Designing an antibody against a CPCC domain protein

The target is a cysteine-rich CPCC domain-containing protein from Paraglaciecola: MSEISGEPATLFACPCCHYRTLTSQGAYEICTVCFWEDDGASEPDDNSSPNHMSVAQGQINFAKFGACDRDMLNHVDPEGKHKYLRASH

The starting antibody Fv, numbered sequentially along each chain, is: VH: QVQLQQSGPELVRPGVSVKISCKGSGYTFTKYAMHWVKQSHAKSLEWIGVFYLLFGYINYNQKFKGRATMTVDKSSSTAYMELARLTSEDSAIYYCAREPIGINPELYQFYWGQGTSVTVSS VL: DIVLTQSPASLAVSLGQRATISCRASESVKLKDINYLNWFQQKPGQPPKLLISAGSYLASGVPARFIGSGSGTDFSLNIHPVEEDDTAMYFCQQTLSDPYTFGGGTKLEIK

Co-folded model of the target and the binder:
């Protein structure tokens, strides 16, 4: 990646929590706010193999528990919501 | 003020369906989860399912899956629950209930409609 | 499914005394530091009304004489002092896992 100049001014929104945490889309990057692994699933009914749930289920889990998977609560950055902008939804 | 207004009592024969409505007012209808709960004459409460309107997600209790159908009409802020193939065991009071999405104890409320009595008679 | 067992099924309590209602879950309803357990009051002919959320948080408009306590699998609702208006059914509910489940209820009567 040595020839990439100009840090992306825009981070991409995580499909699960909508916080702009992702440097790319569909590249299996893990969102630091909700711990969602972004495999390119984006529509509510899309199933995400690495997360073992649909996008909608991850969204509900984040809203209810604070992580895309309740078993991953200890892995999320507790300050993450303060470090990133949330996309409007 | 928050209000969940349910449709009136139903008296139906076995084998038919009933569709109950629940009109929400005084709040942003799509920002809350809508639950349906059955209360039998024995006072027991049984969860039928939830519609997470914000996320477009529905989940049913397995005991009702295939018989219960939950829908919403966002334009009228009305939720519906249809129960098919009724038997006498379905005679009960049916409630809609609104739950906030998220965990904030100071804002948490589980607000219930007035209930709809369904009587299945032969 | 998480089964909630309430005890007793009914109790009669004198005015001004303490009523204690127990709710035991078949598995923990605690995740991290939050107990996903509610208590409801239901008076005859009325829908349930939320009293306590998250095991111990008093719902808006509910008198402080309603005290929720416990954690994990063992919870209690204490009412002290008991008043005549407290005659009702009381239910616990867990909201951790689908399906949401309720206890069998406890009937409180004032003697």
């Amino acid at each position: 990646m040595s020839e990439i100049s100009g840090e992306p001014a825009t981070l991409f929104a995580c499909p699960c929590c909508h916080y702009r945490t992702l440097t790319s889309q569909g590249a299996y990057e893990i969102c630091t706010v909700c711990f969602w692994e972004d495999d390119g699933a984006s529509e509510p009914d899309d199933n995400s193999s690495p997360n073992h749930m649909s996008v909608a289920q991850g969204q509900i889990n984040f809203a209810k528990f604070g992580a895309c998977d309740r078993d991953m609560l200890n892995h999320v950055d507790p300050e993450g919501k303060h470090k990133y902008l949330r996309a409007s939804h | 003020q928050v209000q969940l207004q349910q449709s009136g009592p139903e008296l139906v024969r076995p084998g038919v369906s009933v569709k109950i409505s629940c009109k929400g007012s005084g709040y942003t209808f799509t920002k809350y989860a809508m639950h349906w709960v059955k209360q039998s004459h024995a006072k027991s409460l049984e969860w039928i399912g939830v519609f997470y309107l914000l996320f477009g997600y529905i989940n049913y209790n397995q005991k009702f899956k295939g018989r219960a159908t939950m829908t919403v009409d966002k334009s009228s802020s009305t939720a519906y629950m249809e129960l098919a193939r009724l038997t006498s065991e379905d005679s009960a009071i049916y409630y809609c209930a609104r739950e906030p999405i998220g965990i904030n104890p100071e804002l948490y409320q589980f607000y219930w409609g007035q209930g709809t009595s369904v009587t299945v008679s032969s | 499914d998480i089964v909630l067992t309430q005890s007793p099924a009914s109790l009669a309590v004198s005015l001004g005394q303490r009523a204690t209602i127990s709710c035991r879950a078949s598995e923990s309803v605690k995740l991290k530091d939050i107990n996903y357990l509610n208590w409801f009051q239901q008076k005859p002919g009325q829908p349930p009304k939320l009293l306590i959320s998250a095991g111990s948080y008093l719902a808006s408009g509910v008198p402080a004489r309603f005290i929720g306590s416990g954690s994990g699998t063992d919870f209690s609702l204490n009412i002290h002092p008991v008043e005549e208006d407290d005659t009702a059914m009381y239910f616990c509910q867990q909201t951790l896992s689908d399906p949401y489940t309720f206890g069998g209820g406890t009937k409180l009567e004032i003697k």

All structures and effects on binding described here are computed, and none is measured by experiment.

What happens when heavy-chain G102E is combined with light-chain K32S and L96E? Predicted binding is essentially unchanged, so the starting design remains the current lead. In CDR-L3, Glu96 gives up leucine's packing on target Phe65 and Arg70 but forms a salt bridge with that arginine, while light-chain Ser97 loses its hydrogen bond to it. Heavy-chain Glu102 packs on target Ala63 and pairs with Arg86, and light-chain position 32 stays peripheral. Gains and losses may cancel.

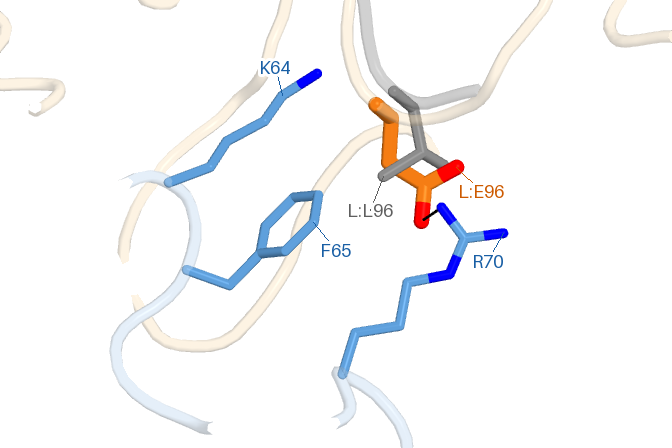
Light-chain L96E is shown near target Lys64, Phe65 and Arg70, with the old side chain gray, the new one orange and target residues blue. These views use one predicted model apiece and draw its polar contacts as dashes; the text goes by what most predictions agree on, which may be fewer bonds.

How does a design with heavy-chain F55W and light-chain L31D and T95N fare? Predicted binding is reduced. In CDR-L1, Leu31 lies against target Phe65, Arg70 and Leu73, whereas the charged Asp31 only grazes them, and light-chain Leu96 loses its backbone hydrogen bond to Arg70. These losses plausibly outweigh the gains of Trp55 in CDR-H2, which reaches target Ala56 and hydrogen-bonds to Gln59. Asn95 keeps threonine's backbone bond to target Lys64.

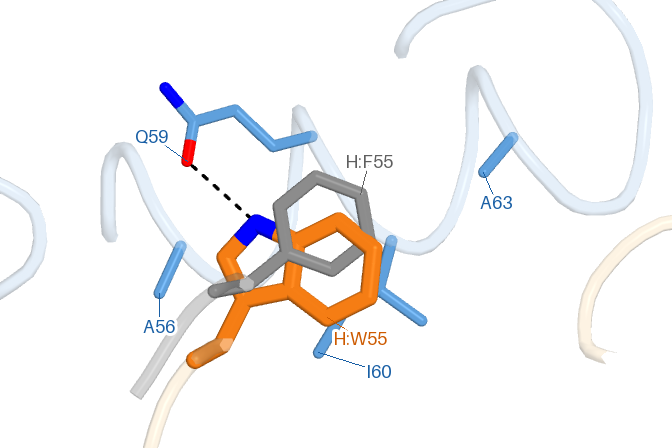
Heavy-chain F55W is shown with target Ala56, Gln59, Ile60 and Ala63.

What about heavy-chain Y57R with light-chain L31R and L96F? Predicted binding is greatly reduced, and no reliable complex emerges. In the current lead, heavy-chain Tyr57 hydrogen-bonds to target Gln57 and packs on Ile60, while both light-chain leucines contact target Phe65 and Arg70. Arg31 could repel Arg70, and Phe96 could crowd it, but the three effects cannot be separated.

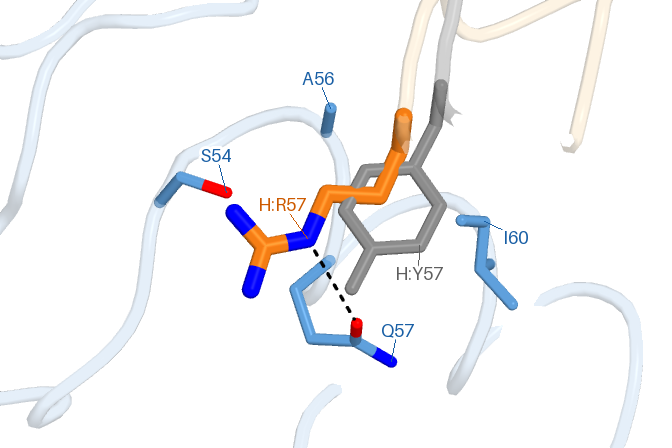
Heavy-chain Y57R is shown with target Ser54, Ala56, Gln57 and Ile60.

What follows from heavy-chain Y57F and I101V plus light-chain Y100W? The result is a large reduction in predicted binding, with no dependable placement on the target. Both tyrosines lose their hydroxyl groups, which probably removes the hydrogen bonds from heavy-chain Tyr57 to target Gln57 and from light-chain Tyr100 to target Lys64. Ile101 in CDR-H3 only brushes target Ala63, making it a less obvious cause.

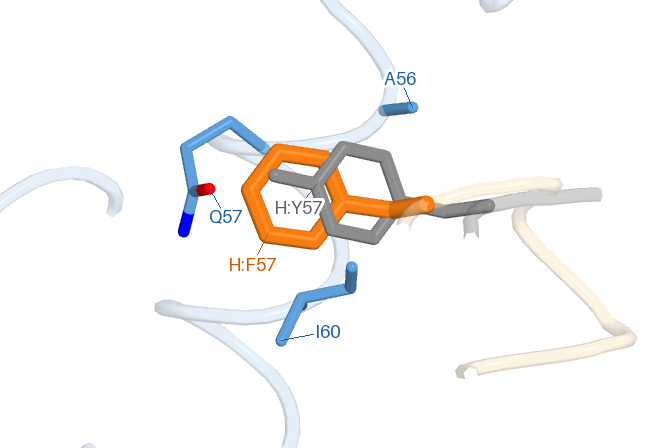
Heavy-chain Y57F is shown with target Ala56, Gln57 and Ile60.

How do heavy-chain Y52F, Y57D and G102S affect the design? Predicted binding is sharply reduced, and the model cannot settle on a complex. Both tyrosines rest on target Ile60 in the current lead. Phe52 keeps a ring, but the short, charged Asp57 seems a poor partner for that hydrophobic side chain. Ser102 also adds bulk where glycine skirts target Ala63 and Lys64.

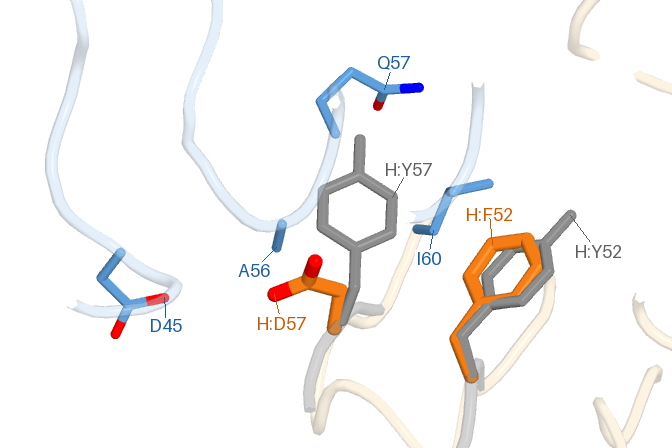
Heavy-chain Y57D and Y52F are laid onto the earlier design's pose near target Asp45, Ala56, Gln57 and Ile60.

What is the effect of heavy-chain I101L with light-chain L31A and L96R? Again predicted binding is greatly reduced, leaving no trustworthy structure. Alanine probably cannot cover target Phe65, Arg70 and Leu73 as Leu31 does, and Arg96 would bring a positive charge beside target Arg70. I101L is a milder change at the interface's edge.

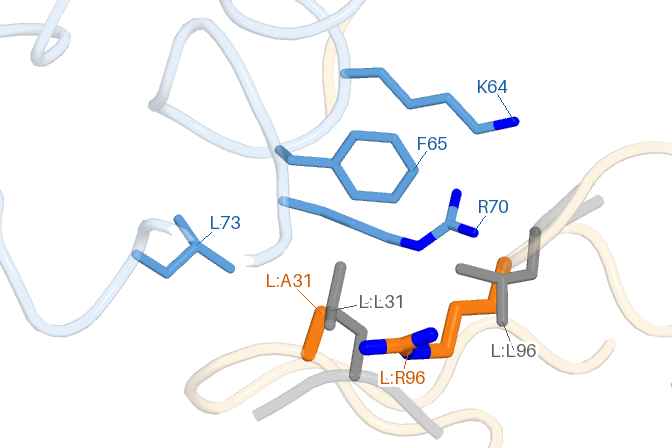
Light-chain L96R and L31A are shown with target Lys64, Phe65, Arg70 and Leu73.

What if heavy-chain Y57H and P100T accompany light-chain Y57N? This leaves predicted binding about unchanged. Heavy-chain His57 lacks tyrosine's hydrogen bond to target Gln57 but packs on Ala56 and Ile60, and heavy-chain Ile101 gains packing on target Ala63. A smaller polar ring appears acceptable here. Neither of the other mutated positions steadily touches the target, before or after.

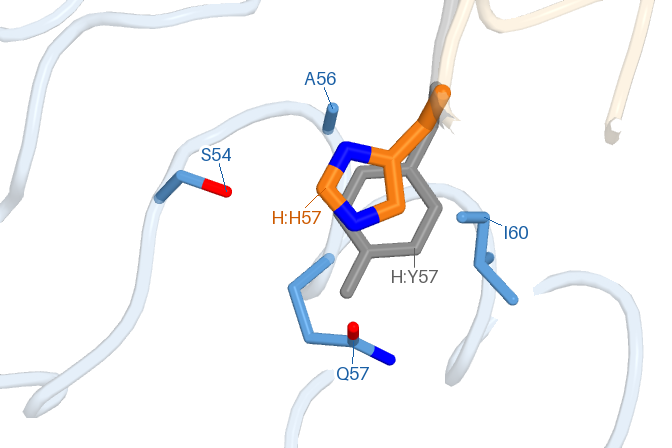
Heavy-chain Y57H is shown beside target Ser54, Ala56, Gln57 and Ile60.

How does heavy-chain Y57H perform alongside heavy-chain L53I and light-chain L31V? Predicted binding is effectively unchanged, and the starting design is still the current lead. This time His57 both packs on target Ala56 and Ile60 and hydrogen-bonds to Gln57, closely imitating tyrosine. The shorter Val31 lets go of target Phe65 but keeps Arg70 and Leu73. Position 53 makes no stable contact.

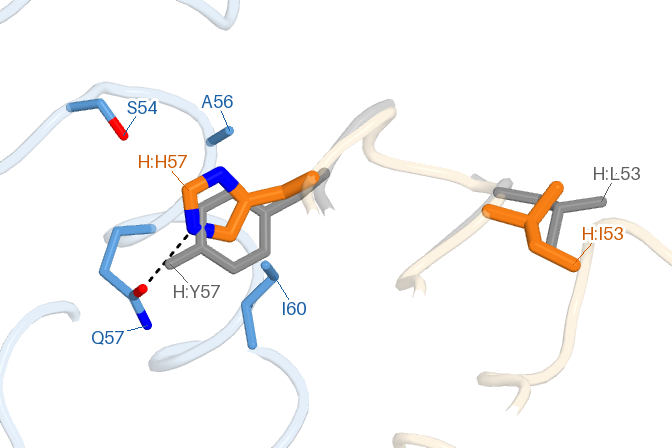
Heavy-chain Y57H and L53I are shown near target Ser54, Ala56, Gln57 and Ile60.

What do heavy-chain Y52R and Y57R do together? They greatly reduce predicted binding, and no credible binding mode is found. Both rings that lie on target Ile60 become flexible, charged side chains. With nothing else mutated, this suggests that the CDR-H2 pair matters, though it does not show which member matters more.

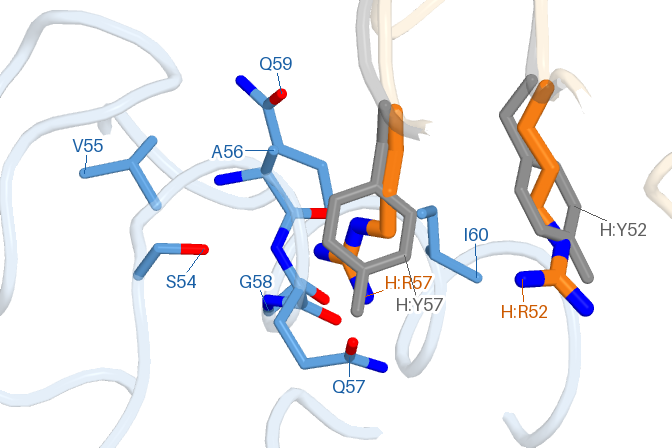
Heavy-chain Y57R and Y52R are laid onto the earlier design's pose along target Ser54 to Ile60.

What comes of heavy-chain I101L with light-chain V29L and S97D? Predicted binding is improved, and this design becomes the current lead with all three mutations. Ser97 in CDR-L3 hydrogen-bonds to target Arg70, and Asp97 turns that contact into a salt bridge. Charge pairing is the likeliest explanation, although it is not tested alone. Leu101 still only brushes target Ala63, and position 29 has no steady contact.

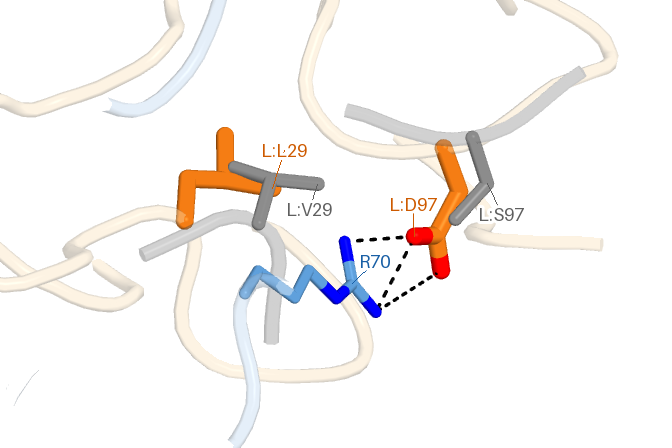
Light-chain S97D and V29L are shown with target Arg70.

How does the current lead respond to heavy-chain L54Q and N104D plus light-chain L31V? Its predicted binding is improved, and these mutations are carried forward too. Val31 packs only on target Arg70, giving up Phe65 and Leu73, while light-chain Tyr36 gains packing on target Lys64. Gln54 comes just within reach of target His89, and position 104 makes no lasting contact. These shifts do not clearly explain the gain.

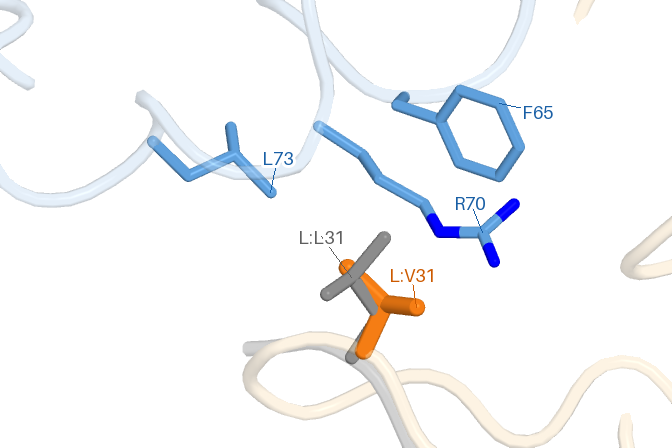
Light-chain L31V is shown with target Phe65, Arg70 and Leu73.

What happens with heavy-chain Y57Q and I103R and light-chain Y36D? A large reduction in predicted binding follows. Tyr36 in CDR-L1 packs on target Lys64 and Phe65 and hydrogen-bonds to the Lys64 backbone, whereas Asp36 merely grazes Phe65. Light-chain Thr95 loses its bond to Lys64, and Leu96 slips off Phe65. Heavy-chain Gln57 keeps target Ile60 but loses Ala56 and the hydrogen bond to target Gln57. New contacts, including Arg103 packing on Lys64 and Phe65, apparently cannot replace the two rings.

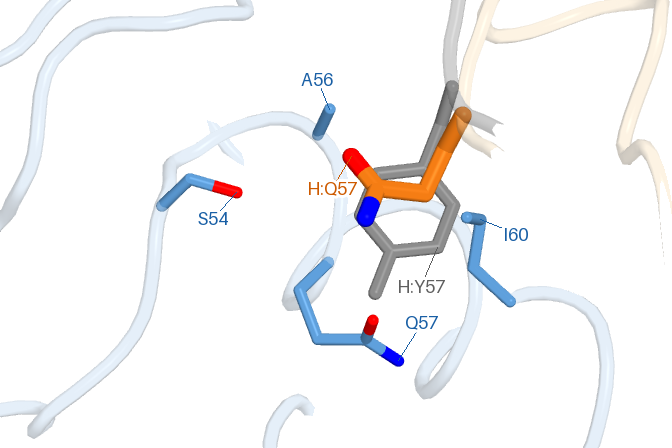
Heavy-chain Y57Q is shown with target Ser54, Ala56, Gln57 and Ile60.

How do heavy-chain L53I and I103P compare with the current lead? Predicted binding is roughly unchanged, and neither is kept. Position 53 again has no steady contact. In CDR-H3, Ile103 skims target Lys64 and Pro103 skims Ala63 and Lys64, so there seems little to gain or lose.

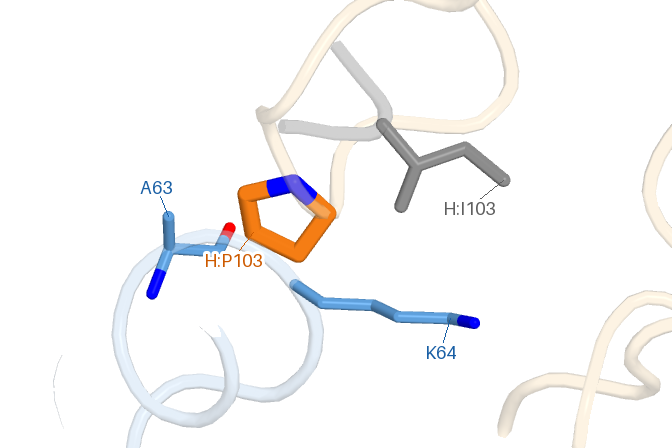
Heavy-chain I103P is shown with target Ala63 and Lys64.

What about heavy-chain F55V with light-chain L96Q and Y100W? Predicted binding is heavily reduced, with no convincing complex. Valine probably cannot span target Gln59 and Ile60 as Phe55 does, and glutamine is a more polar neighbor than leucine for target Phe65. Trp100 again removes the hydroxyl that serves target Lys64. Any of these could contribute.

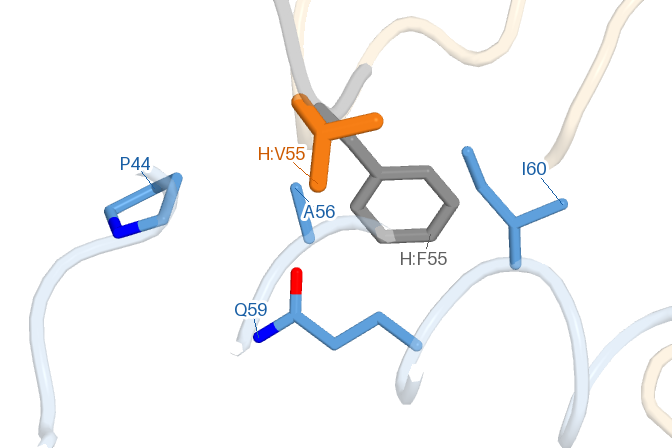
Heavy-chain F55V is shown with target Pro44, Ala56, Gln59 and Ile60.

What do heavy-chain K31D and P100N bring? They improve predicted binding and are both kept. Neither position steadily contacts the target before or after, yet heavy-chain Phe55 and Leu101 now pack on target Ala63. The effect is probably indirect: replacing proline may let CDR-H3 settle differently, and replacing lysine with aspartate changes the surface charge.

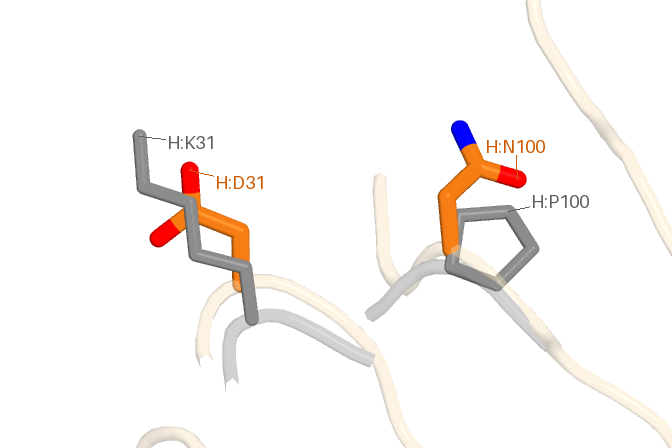
Heavy-chain K31D and P100N are shown, with no target residue close enough to be drawn.

This last design is the best overall, with predicted binding greatly improved over the start, although its modelled interface is only moderately confident. It carries heavy-chain K31D, L54Q, P100N, I101L and N104D, and light-chain V29L, L31V and S97D.

Its sequence is: VH: QVQLQQSGPELVRPGVSVKISCKGSGYTFTDYAMHWVKQSHAKSLEWIGVFYLQFGYINYNQKFKGRATMTVDKSSSTAYMELARLTSEDSAIYYCARENLGIDPELYQFYWGQGTSVTVSS VL: DIVLTQSPASLAVSLGQRATISCRASESLKVKDINYLNWFQQKPGQPPKLLISAGSYLASGVPARFIGSGSGTDFSLNIHPVEEDDTAMYFCQQTLDDPYTFGGGTKLEIK

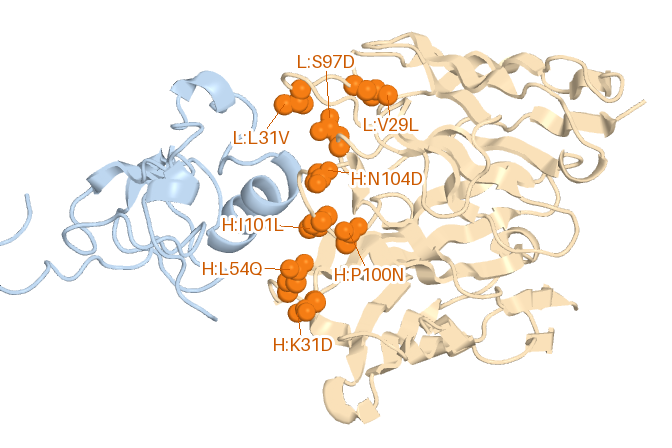
The final complex is shown with the target pale blue, the binder pale orange and side chains that differ from the start as orange spheres.

The predictions favor aromatic cover for the target's helical surface around Ile60, supplied by heavy-chain Tyr52, Phe55 and Tyr57, with histidine tolerated at 57. Heavy-chain residues 101 to 103 meet target Ala63 and Phe65 through packing and a backbone hydrogen bond from Gly102. Target Lys64 appears to want hydrogen-bonding partners, namely light-chain Tyr36, Tyr100 and the Thr95 backbone. Around target Phe65 and Arg70, the predictions favor medium-sized hydrophobic side chains at light-chain 31 and 96, though glutamate is tolerated at 96, and an aspartate at 97 to pair with the arginine.

They argue against arginine at heavy-chain 52 and 57 or light-chain 31 and 96, alanine or aspartate at light-chain 31, and tryptophan at light-chain 100. Losing the ring at heavy-chain 55 or 57 or light-chain 36 also looks unfavorable, as does phenylalanine at heavy-chain 57. Each of these cautions rests on combined mutations, so no single substitution is shown to be responsible.